# Fitting a minibinder to the sheet of a bacterial VOC domain protein

The binder covered a stretch of β-sheet on a bacterial VOC domain-containing protein, where hydrophobic side chains lay among acidic ones. The 86-residue starting design paired its third strand with a target strand and laid its first helix across the neighboring face. All structures and binding effects here came from modeling, and none were checked by experiment.

Target sequence: MSLPVKDLDRSVRFFTGLGFAFSAQLTDDRATAMVVNDDAFVMLLVEDFFTTFTGKPVPTPDEVVIGLSAGSPAEVDDLVQRALASGGSTSQDPIADGPMYGWSFRDPDGHHWELIHMDLPVG

Starting binder: QLELSFSPDPRGARVFRFTIRVRLPAGDKDKARVLRKILREALPLAIAIAAELSGRSAKDASFVAYRYRDGDDEYTIVIKVRFKRR

Predicted starting complex, target first:
Amino acid sequence: MSLPVKDLDRSVRFFTGLGFAFSAQLTDDRATAMVVNDDAFVMLLVEDFFTTFTGKPVPTPDEVVIGLSAGSPAEVDDLVQRALASGGSTSQDPIADGPMYGWSFRDPDGHHWELIHMDLPVG
Amino acid sequence: QLELSFSPDPRGARVFRFTIRVRLPAGDKDKARVLRKILREALPLAIAIAAELSGRSAKDASFVAYRYRDGDDEYTIVIKVRFKRR
């Protein structure tokens, strides 16, 4: 998954403030890889490189919602609160719906993220 | 329509990928809510299937879920389930 960003350093500072790590091997002046969910990555690419790399125009931020698992509702709340403190925003309240608890934020480029806890029985 | 795929990770973790493609016609005014509702219903099933196929507990699962527009009236939900390395 690749996302376009206007300011790579700003994005790295934002997600570092939330506690995410980045792969040094996949980082240069135009791109970085944010580590999510153990060894999964979300690539952050400066807009000019994004269009070259993907062959596609930069999409509007509303076109994608990226959901990440969280270990508890408290972790969901903590991460979104950190996003708000680090320059992000939210337009929604948390949603508890059956086993699903989620809360969303917008990053500095307007991308839509959701932290999701699933309260599932041991299988 | 539902697509299931998986790929082994050389470091011992497996990624189970679930893809849902849905058409939401132009008359559907609350598409974001509909997509989230589909995700809410699909996510526990995806985790349960991945747990069964891997022999792991659902409590050890983590996931990444994307939902996006893929055409004029076409939307895609991708769920990737992964389990902690022991």

Each round modified the working design, the best so far, and only predicted improvements were carried forward. Residues belong to the binder unless labeled as the target's.

## Round 1: R67->E, R82->S

R67, on strand 3, lay against target V65 and formed a salt bridge with target E114. R82, on strand 4, grazed target N37 through A40. The takeaway was that predicted binding deteriorated.

E67 kept the backbone hydrogen bond to target V65 but lost the bridge, while S82 met target D39. A new negative charge near target E114 was a plausible cost.

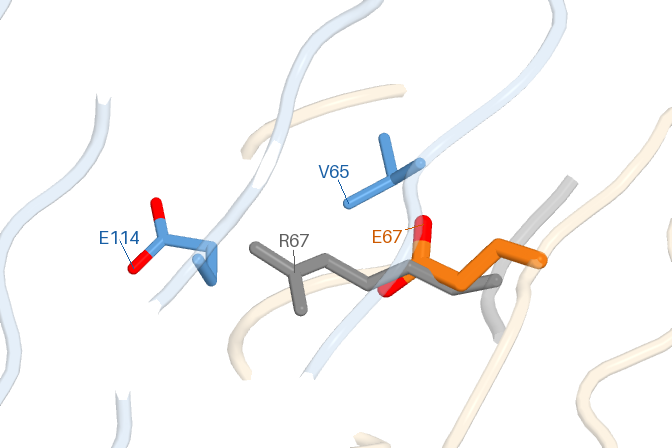
R67->E beside target V65 and E114, with the old side chain gray, the new one orange and target residues blue. Each close-up shows one of several predicted models, with close polar atoms joined by dashes; some don't hold up in repeat predictions, and the text doesn't count them.

## Round 2: Y66->A, R67->E

Y66 rested on target M1, next to R67 and its salt bridge. The computed effect was strongly unfavorable.

The binder shifted, and P44 and I47 left target M118. A66 bonded to target G67 through the backbone, and E67 now touched target M1. Losing the ring may have compounded the charge reversal.

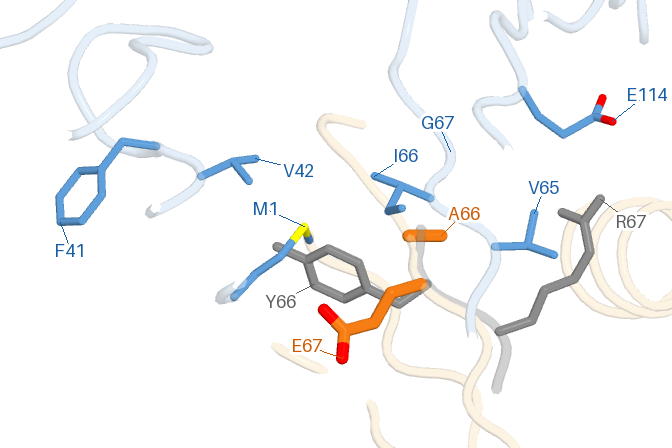
Y66->A and R67->E near target M1, V65, G67 and E114.

## Round 3: F63->Y, A65->I

On strand 3, F63 nestled against target S69, I116 and M118, and A65 paired with target G67. Predicted binding was worse than the working design's.

Y63 traded hydrophobic contact with target I116 and M118 for hydrogen bonds to their backbone, and I65 pressed on target G67. Either burying a hydroxyl or crowding the paired strands could have hurt.

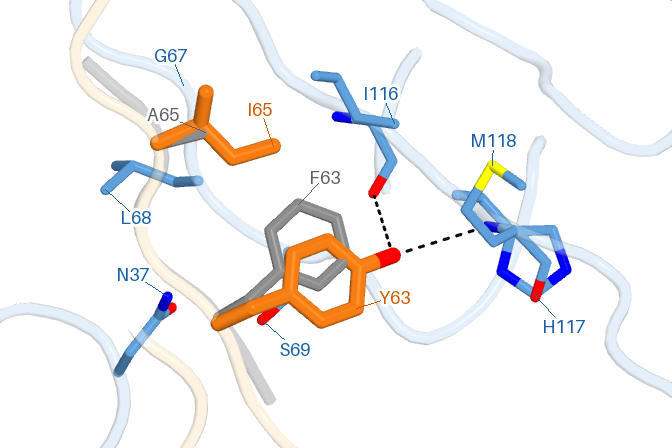
F63->Y and A65->I with target G67, S69, I116 and M118.

## Round 4: R36->L, A65->G, R82->W, K84->T

Helix residue R36 touched target I95 and M100 and bridged to target E114. A65 paired with target G67, while R82 and loop residue K84 skimmed the region around target D38. Modeled binding worsened sharply.

The binder moved. L36 touched target E114 without pairing its charge, W82 met target N37 and A40, and T84 made no lasting contact. G65 kept its backbone bond, though glycine's flexibility may have loosened the strand.

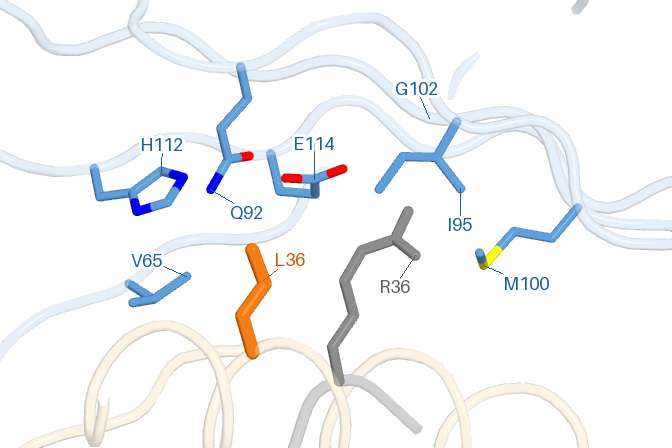
R36->L among target I95, M100 and E114.

## Round 5: K59->R, R67->N, Y68->Q, R82->Y

Loop residue K59 brushed target V122, R67 bridged to target E114, Y68 touched target V64, and R82 skimmed target N37 through A40. The resulting complex was predicted to be more stable, and it became the working design.

N67 hydrogen-bonded to the backbone of target E63 and V65. R59 settled on target V122, Y82 covered target D39 and A40, and Q68 only grazed target K56. The binder repositioned, bringing A32 to target D62 and H112 and R14 to target D39. Asparagine's short amide plausibly suited the exposed backbone, but no replacement could be credited alone.

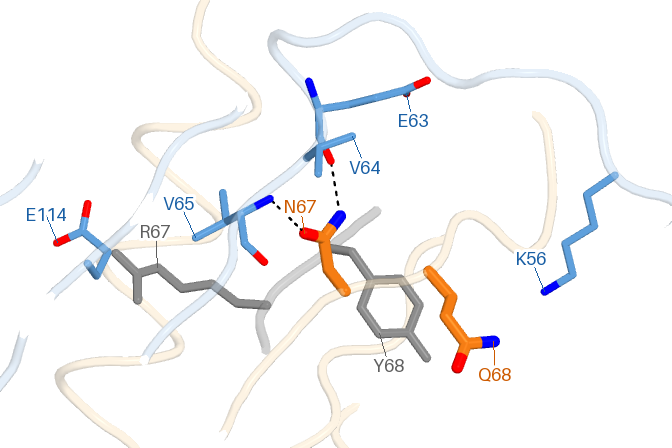
R67->N and Y68->Q near target K56, E63, V64, V65 and E114.

## Round 6: R14->N, R40->N, V64->R, Y66->I

R14 and R40 formed salt bridges with target D39 and E114, respectively. V64 touched target V36 and L68, and Y66 touched target M1. The predicted binding outlook was strongly negative.

Modeling found no reliable arrangement, so the new contacts were unknown. Removing two bridges while putting a charge in a hydrophobic site was a likely explanation.

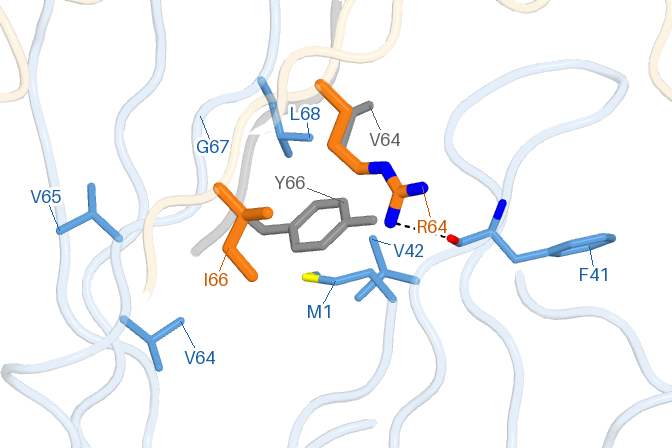
V64->R and Y66->I with target M1, G67 and L68.

## Round 7: A32->V, L43->Y, F63->L, Y75->M

A32 bonded to the backbone of target D62 and touched target H112. L43 and F63 shared target I116, and Y75, on strand 4, hydrogen-bonded to target E63. The upshot was weaker predicted binding.

The binder shifted. V32 lost the backbone bond, L63 lost the ring's packing, and M75 made no stable contact. Y43 spread from target S69 to L120, apparently without making up the difference.

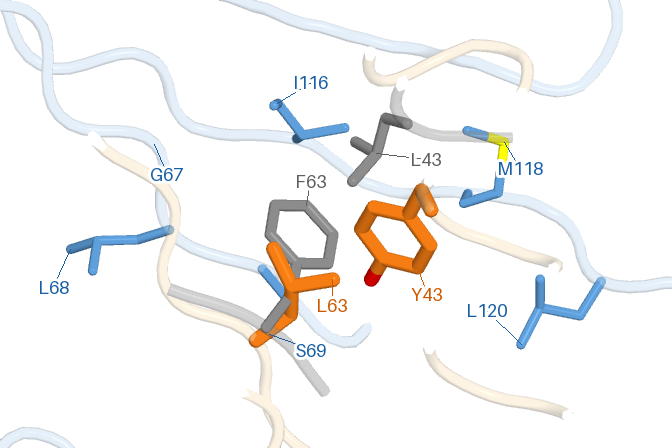
F63->L and L43->Y beside target S69, I116, M118 and L120.

## Round 8: A58->Y, F63->L, A65->L, Y66->I

Loop residue A58 touched target L120, and F63 lay against target L68, S69 and I116. A65 paired with target G67, and Y66 met target M1. The modeled effect was very unfavorable.

Y58 bonded to the backbone of target P121, and I66 still reached target M1. L63 let go of target L68 and I116, while L65 pushed against target G67 and I116. That redistributed bulk may explain why the binder moved and A32 lost its hold.

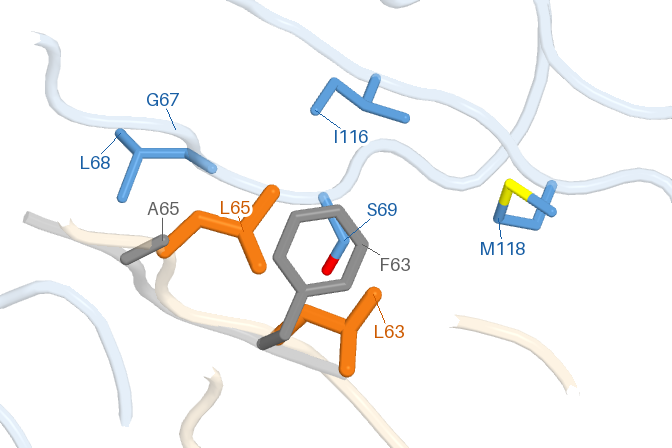
F63->L and A65->L with target G67, L68, S69 and I116.

## Round 9: P44->R, A65->V

Helix residue P44 touched target M118, and A65 paired with target G67. Predicted binding fell far below the working design's.

R44 gained a salt bridge to target D97 and V65 of the binder pressed on target G67, but A32 lost both its contacts. Even valine may have been too bulky here, though the proline's removal could also have contributed.

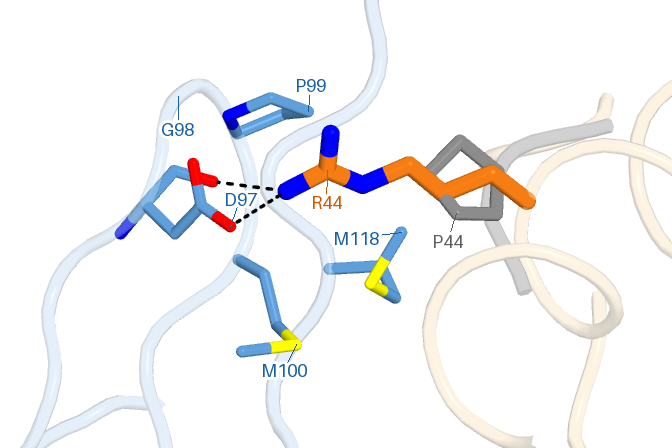
P44->R near target D97 and M118.

## Round 10: L35->I, R36->Y

On the helix, L35 grazed target E63 and V65, while R36 touched target V65 and bridged to target E114. Computed binding held, so the working design stayed.

I35 met target V65, and Y36 lay against target E114 and I116. Both R36's and R40's bridges to target E114 disappeared, suggesting that other contacts could stand in for them.

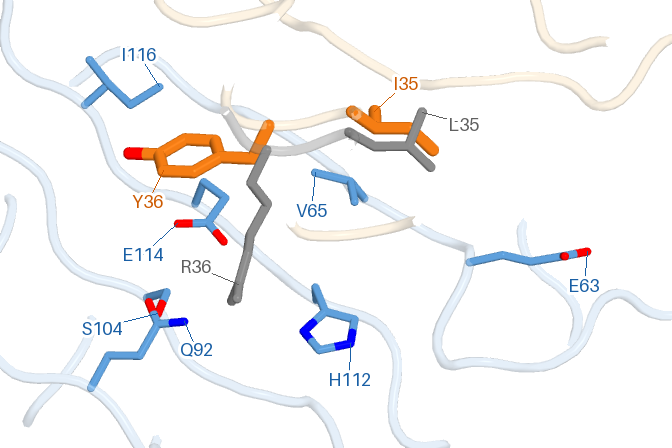
R36->Y and L35->I with target V65, E114 and I116.

## Round 11: V64->N, Y82->N

V64 sat against target V36 and L68, and Y82 against target D39 and A40. The complex was predicted to be less stable.

N82 hydrogen-bonded to target D39, but N64 made only glancing contacts. A polar amide was probably a poor match for valine's hydrophobic site.

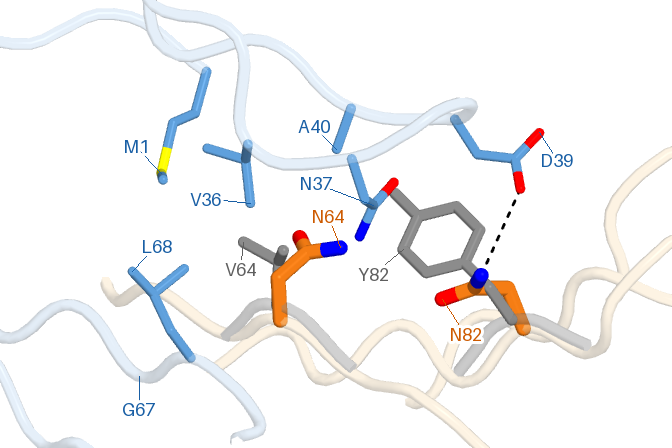
V64->N and Y82->N near target V36, D39, A40 and L68.

## Round 12: K31->L, R36->K, L43->M, Q68->H

K31 and Q68 brushed target D62 and K56, respectively. R36 bridged to target E114, and L43 touched target I116 and M118. The predicted outlook was neutral, and nothing was kept.

K36 preserved the bridge and hydrogen-bonded to target H112, and L31 met target E63. M43 only skimmed target M118, while H68 stayed peripheral. Gains and losses may have canceled.

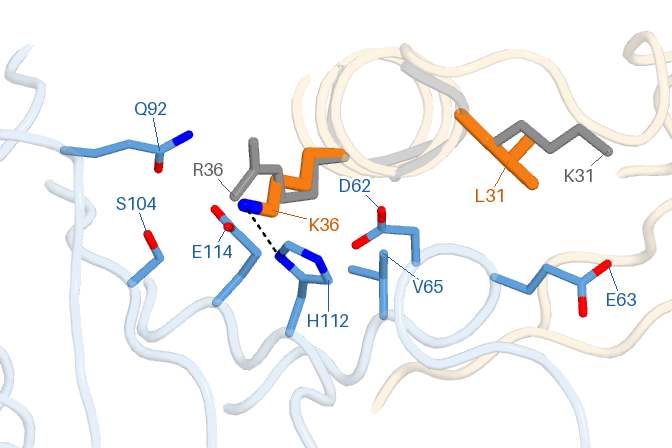
R36->K and K31->L with target E63, H112 and E114.

## Round 13: A58->R, Y66->F, Q68->L, Y82->L

A58 touched target L120, Y66 target M1, and Y82 target D39 and A40. Q68 grazed target K56. The takeaway was that predicted binding held steady, leaving the working design in place.

The binder shifted, with R58 reaching target V122, L82 meeting target N37 and A40, and L68 of the binder making no lasting contact. F66 stayed on target M1, suggesting that the hydroxyl was dispensable.

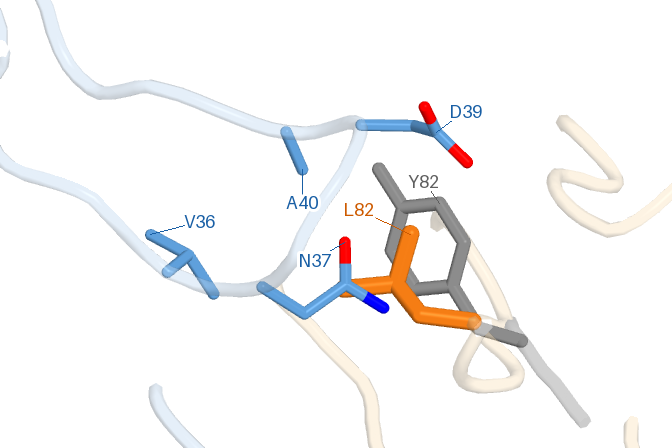
Y82->L beside target N37, D39 and A40.

## Round 14: S57->D, S62->A, A65->N, Y82->W

S57 and S62 lightly touched target V122 and S69, respectively. A65 paired with target G67, and Y82 covered target D39 and A40. The computed effect was heavily unfavorable.

D57 and A62 remained marginal, N65 pressed on target G67, and W82 moved toward target N37. R14's bridge and A32's contacts vanished, possibly because the larger side chains disturbed the fit.

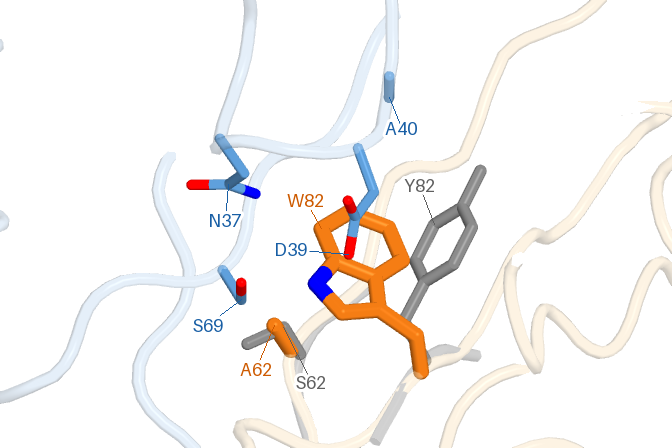
Y82->W and S62->A with target N37, A40 and S69.

## Round 15: L39->M, R40->K, R59->K, A65->R

L39 grazed target G67, with which A65 paired. R40 touched target M100 and bridged to target E114, and R59 rested on target V122. Modeled binding was worse than the working design's.

M39 reached target V65, K40 switched to target D97, and K59 stayed on target V122. R65 bridged to target E114 but pressed on target G67 and I116, and A32 came away. Crowding may have outweighed the new charge pair.

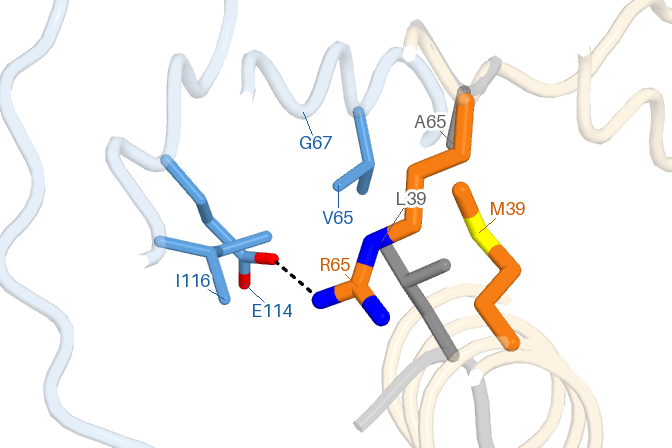
A65->R and L39->M near target V65, G67, E114 and I116.

## Round 16: L45->R, Y82->S

Helix residue L45 had no lasting target contact, while Y82 covered target D39 and A40. Predicted binding improved, and this became the working design.

R45 also stayed clear of the target. S82 touched target D39, and V64 gained target A40, perhaps using space the ring had vacated. The contacts did not fully explain the gain, and serine 82 had also been part of round 1's decline.

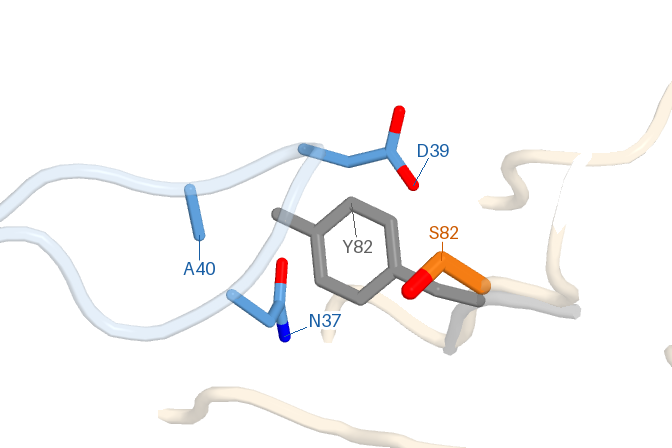
Y82->S beside target N37, D39 and A40.

## Round 17: V34->A, R59->K, N67->R, S82->A

V34 had no stable target contact, R59 touched target V122, and S82 touched target D39. N67 bonded to the backbone of target E63 and V65. The complex was predicted to be much less stable.

A34 and K59 behaved like their predecessors, and A82 only brushed target D39. R67 regained its bridge to target E114, but K31 and A32 lost their contacts. The short amide probably let that end of the helix sit closer.

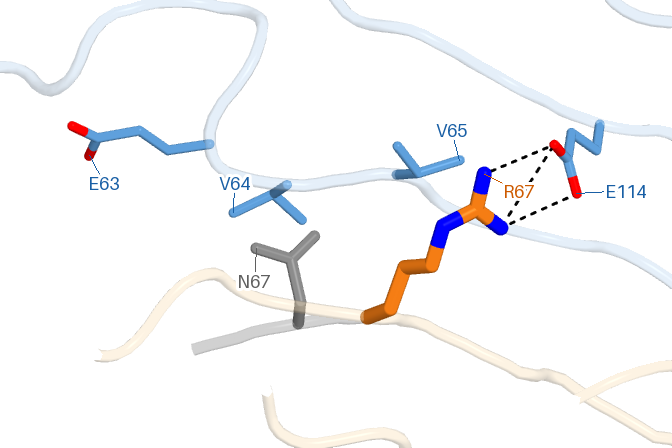
N67->R with target E63, V65 and E114.

## Round 18: P44->R, V64->L

P44 touched target M118, and V64 fitted among target V36, A40 and L68. The predicted outlook was negative.

R44 kept target M118, while L64 exchanged target V36 and L68 for target V42. Hydrogen bonds from A32, R36 and S57 disappeared. Shape, as well as hydrophobicity, may have mattered at 64.

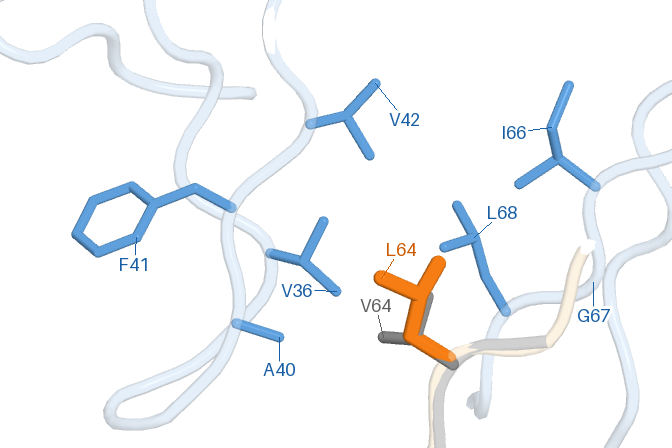
V64->L among target V36, A40, V42 and L68.

## Round 19: A32->R, F63->Y, Y66->H, R85->L

A32 met target D62 and H112, F63 lay against target L68, S69 and I116, and Y66 touched target M1. R85 made no lasting contact. The upshot was that predicted binding deteriorated sharply.

R32 added hydrogen bonds but approached target R106, a like charge. Y63 again bonded to the backbone of target I116 and M118, H66 kept target M1, and L85 stayed clear. Repulsion and a buried hydroxyl were both plausible costs.

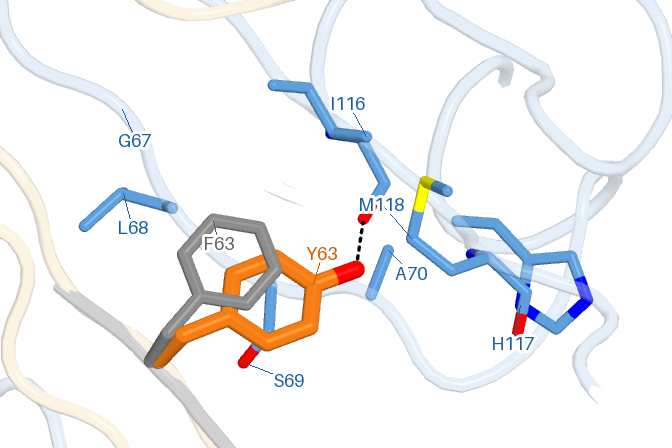
F63->Y with target L68, S69, I116 and M118.

## The resulting design

The best design came from round 16. It carried L45->R, K59->R, R67->N, Y68->Q and R82->S relative to the start and was predicted to bind better, with a confidently modeled interface.

Final binder: QLELSFSPDPRGARVFRFTIRVRLPAGDKDKARVLRKILREALPRAIAIAAELSGRSARDASFVAYNQRDGDDEYTIVIKVSFKRR

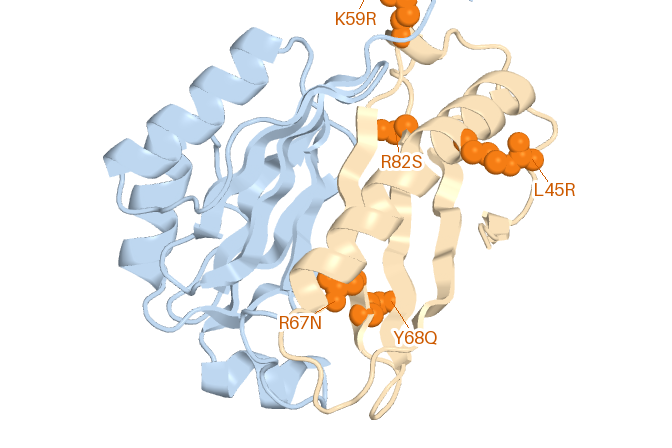
The final complex, with the target pale blue, the binder pale orange and side chains changed from the start as orange spheres.

## What this target wanted

Replacements always came in groups, so these preferences are inferences. The predictions favored a snug strand 3 along target E63 through S69: phenylalanine at 63, valine at 64, alanine at 65, tyrosine or phenylalanine at 66, and asparagine at 67. Every design that altered 63, 64 or 65 was predicted to bind worse.

On the helix, they favored a small A32 by target D62 and H112, and hydrophobic L43, P44 and I47 over target I116, M118 and L120. R36 and R40 paired with target E114, though designs with lysine or tyrosine at 36 held level. Around the rim, R14 bridged to target D39, R59 covered target V122, Y75 bonded to target E63, and a small serine served at 82.

The predictions argued against bulk or glycine at 65, polar side chains at 64, tyrosine or leucine at 63, a charge at 67, and arginine at 32 or 44. Extra hydrogen bonds and salt bridges were no guarantee of better predicted binding when the close fit of strand and helix suffered.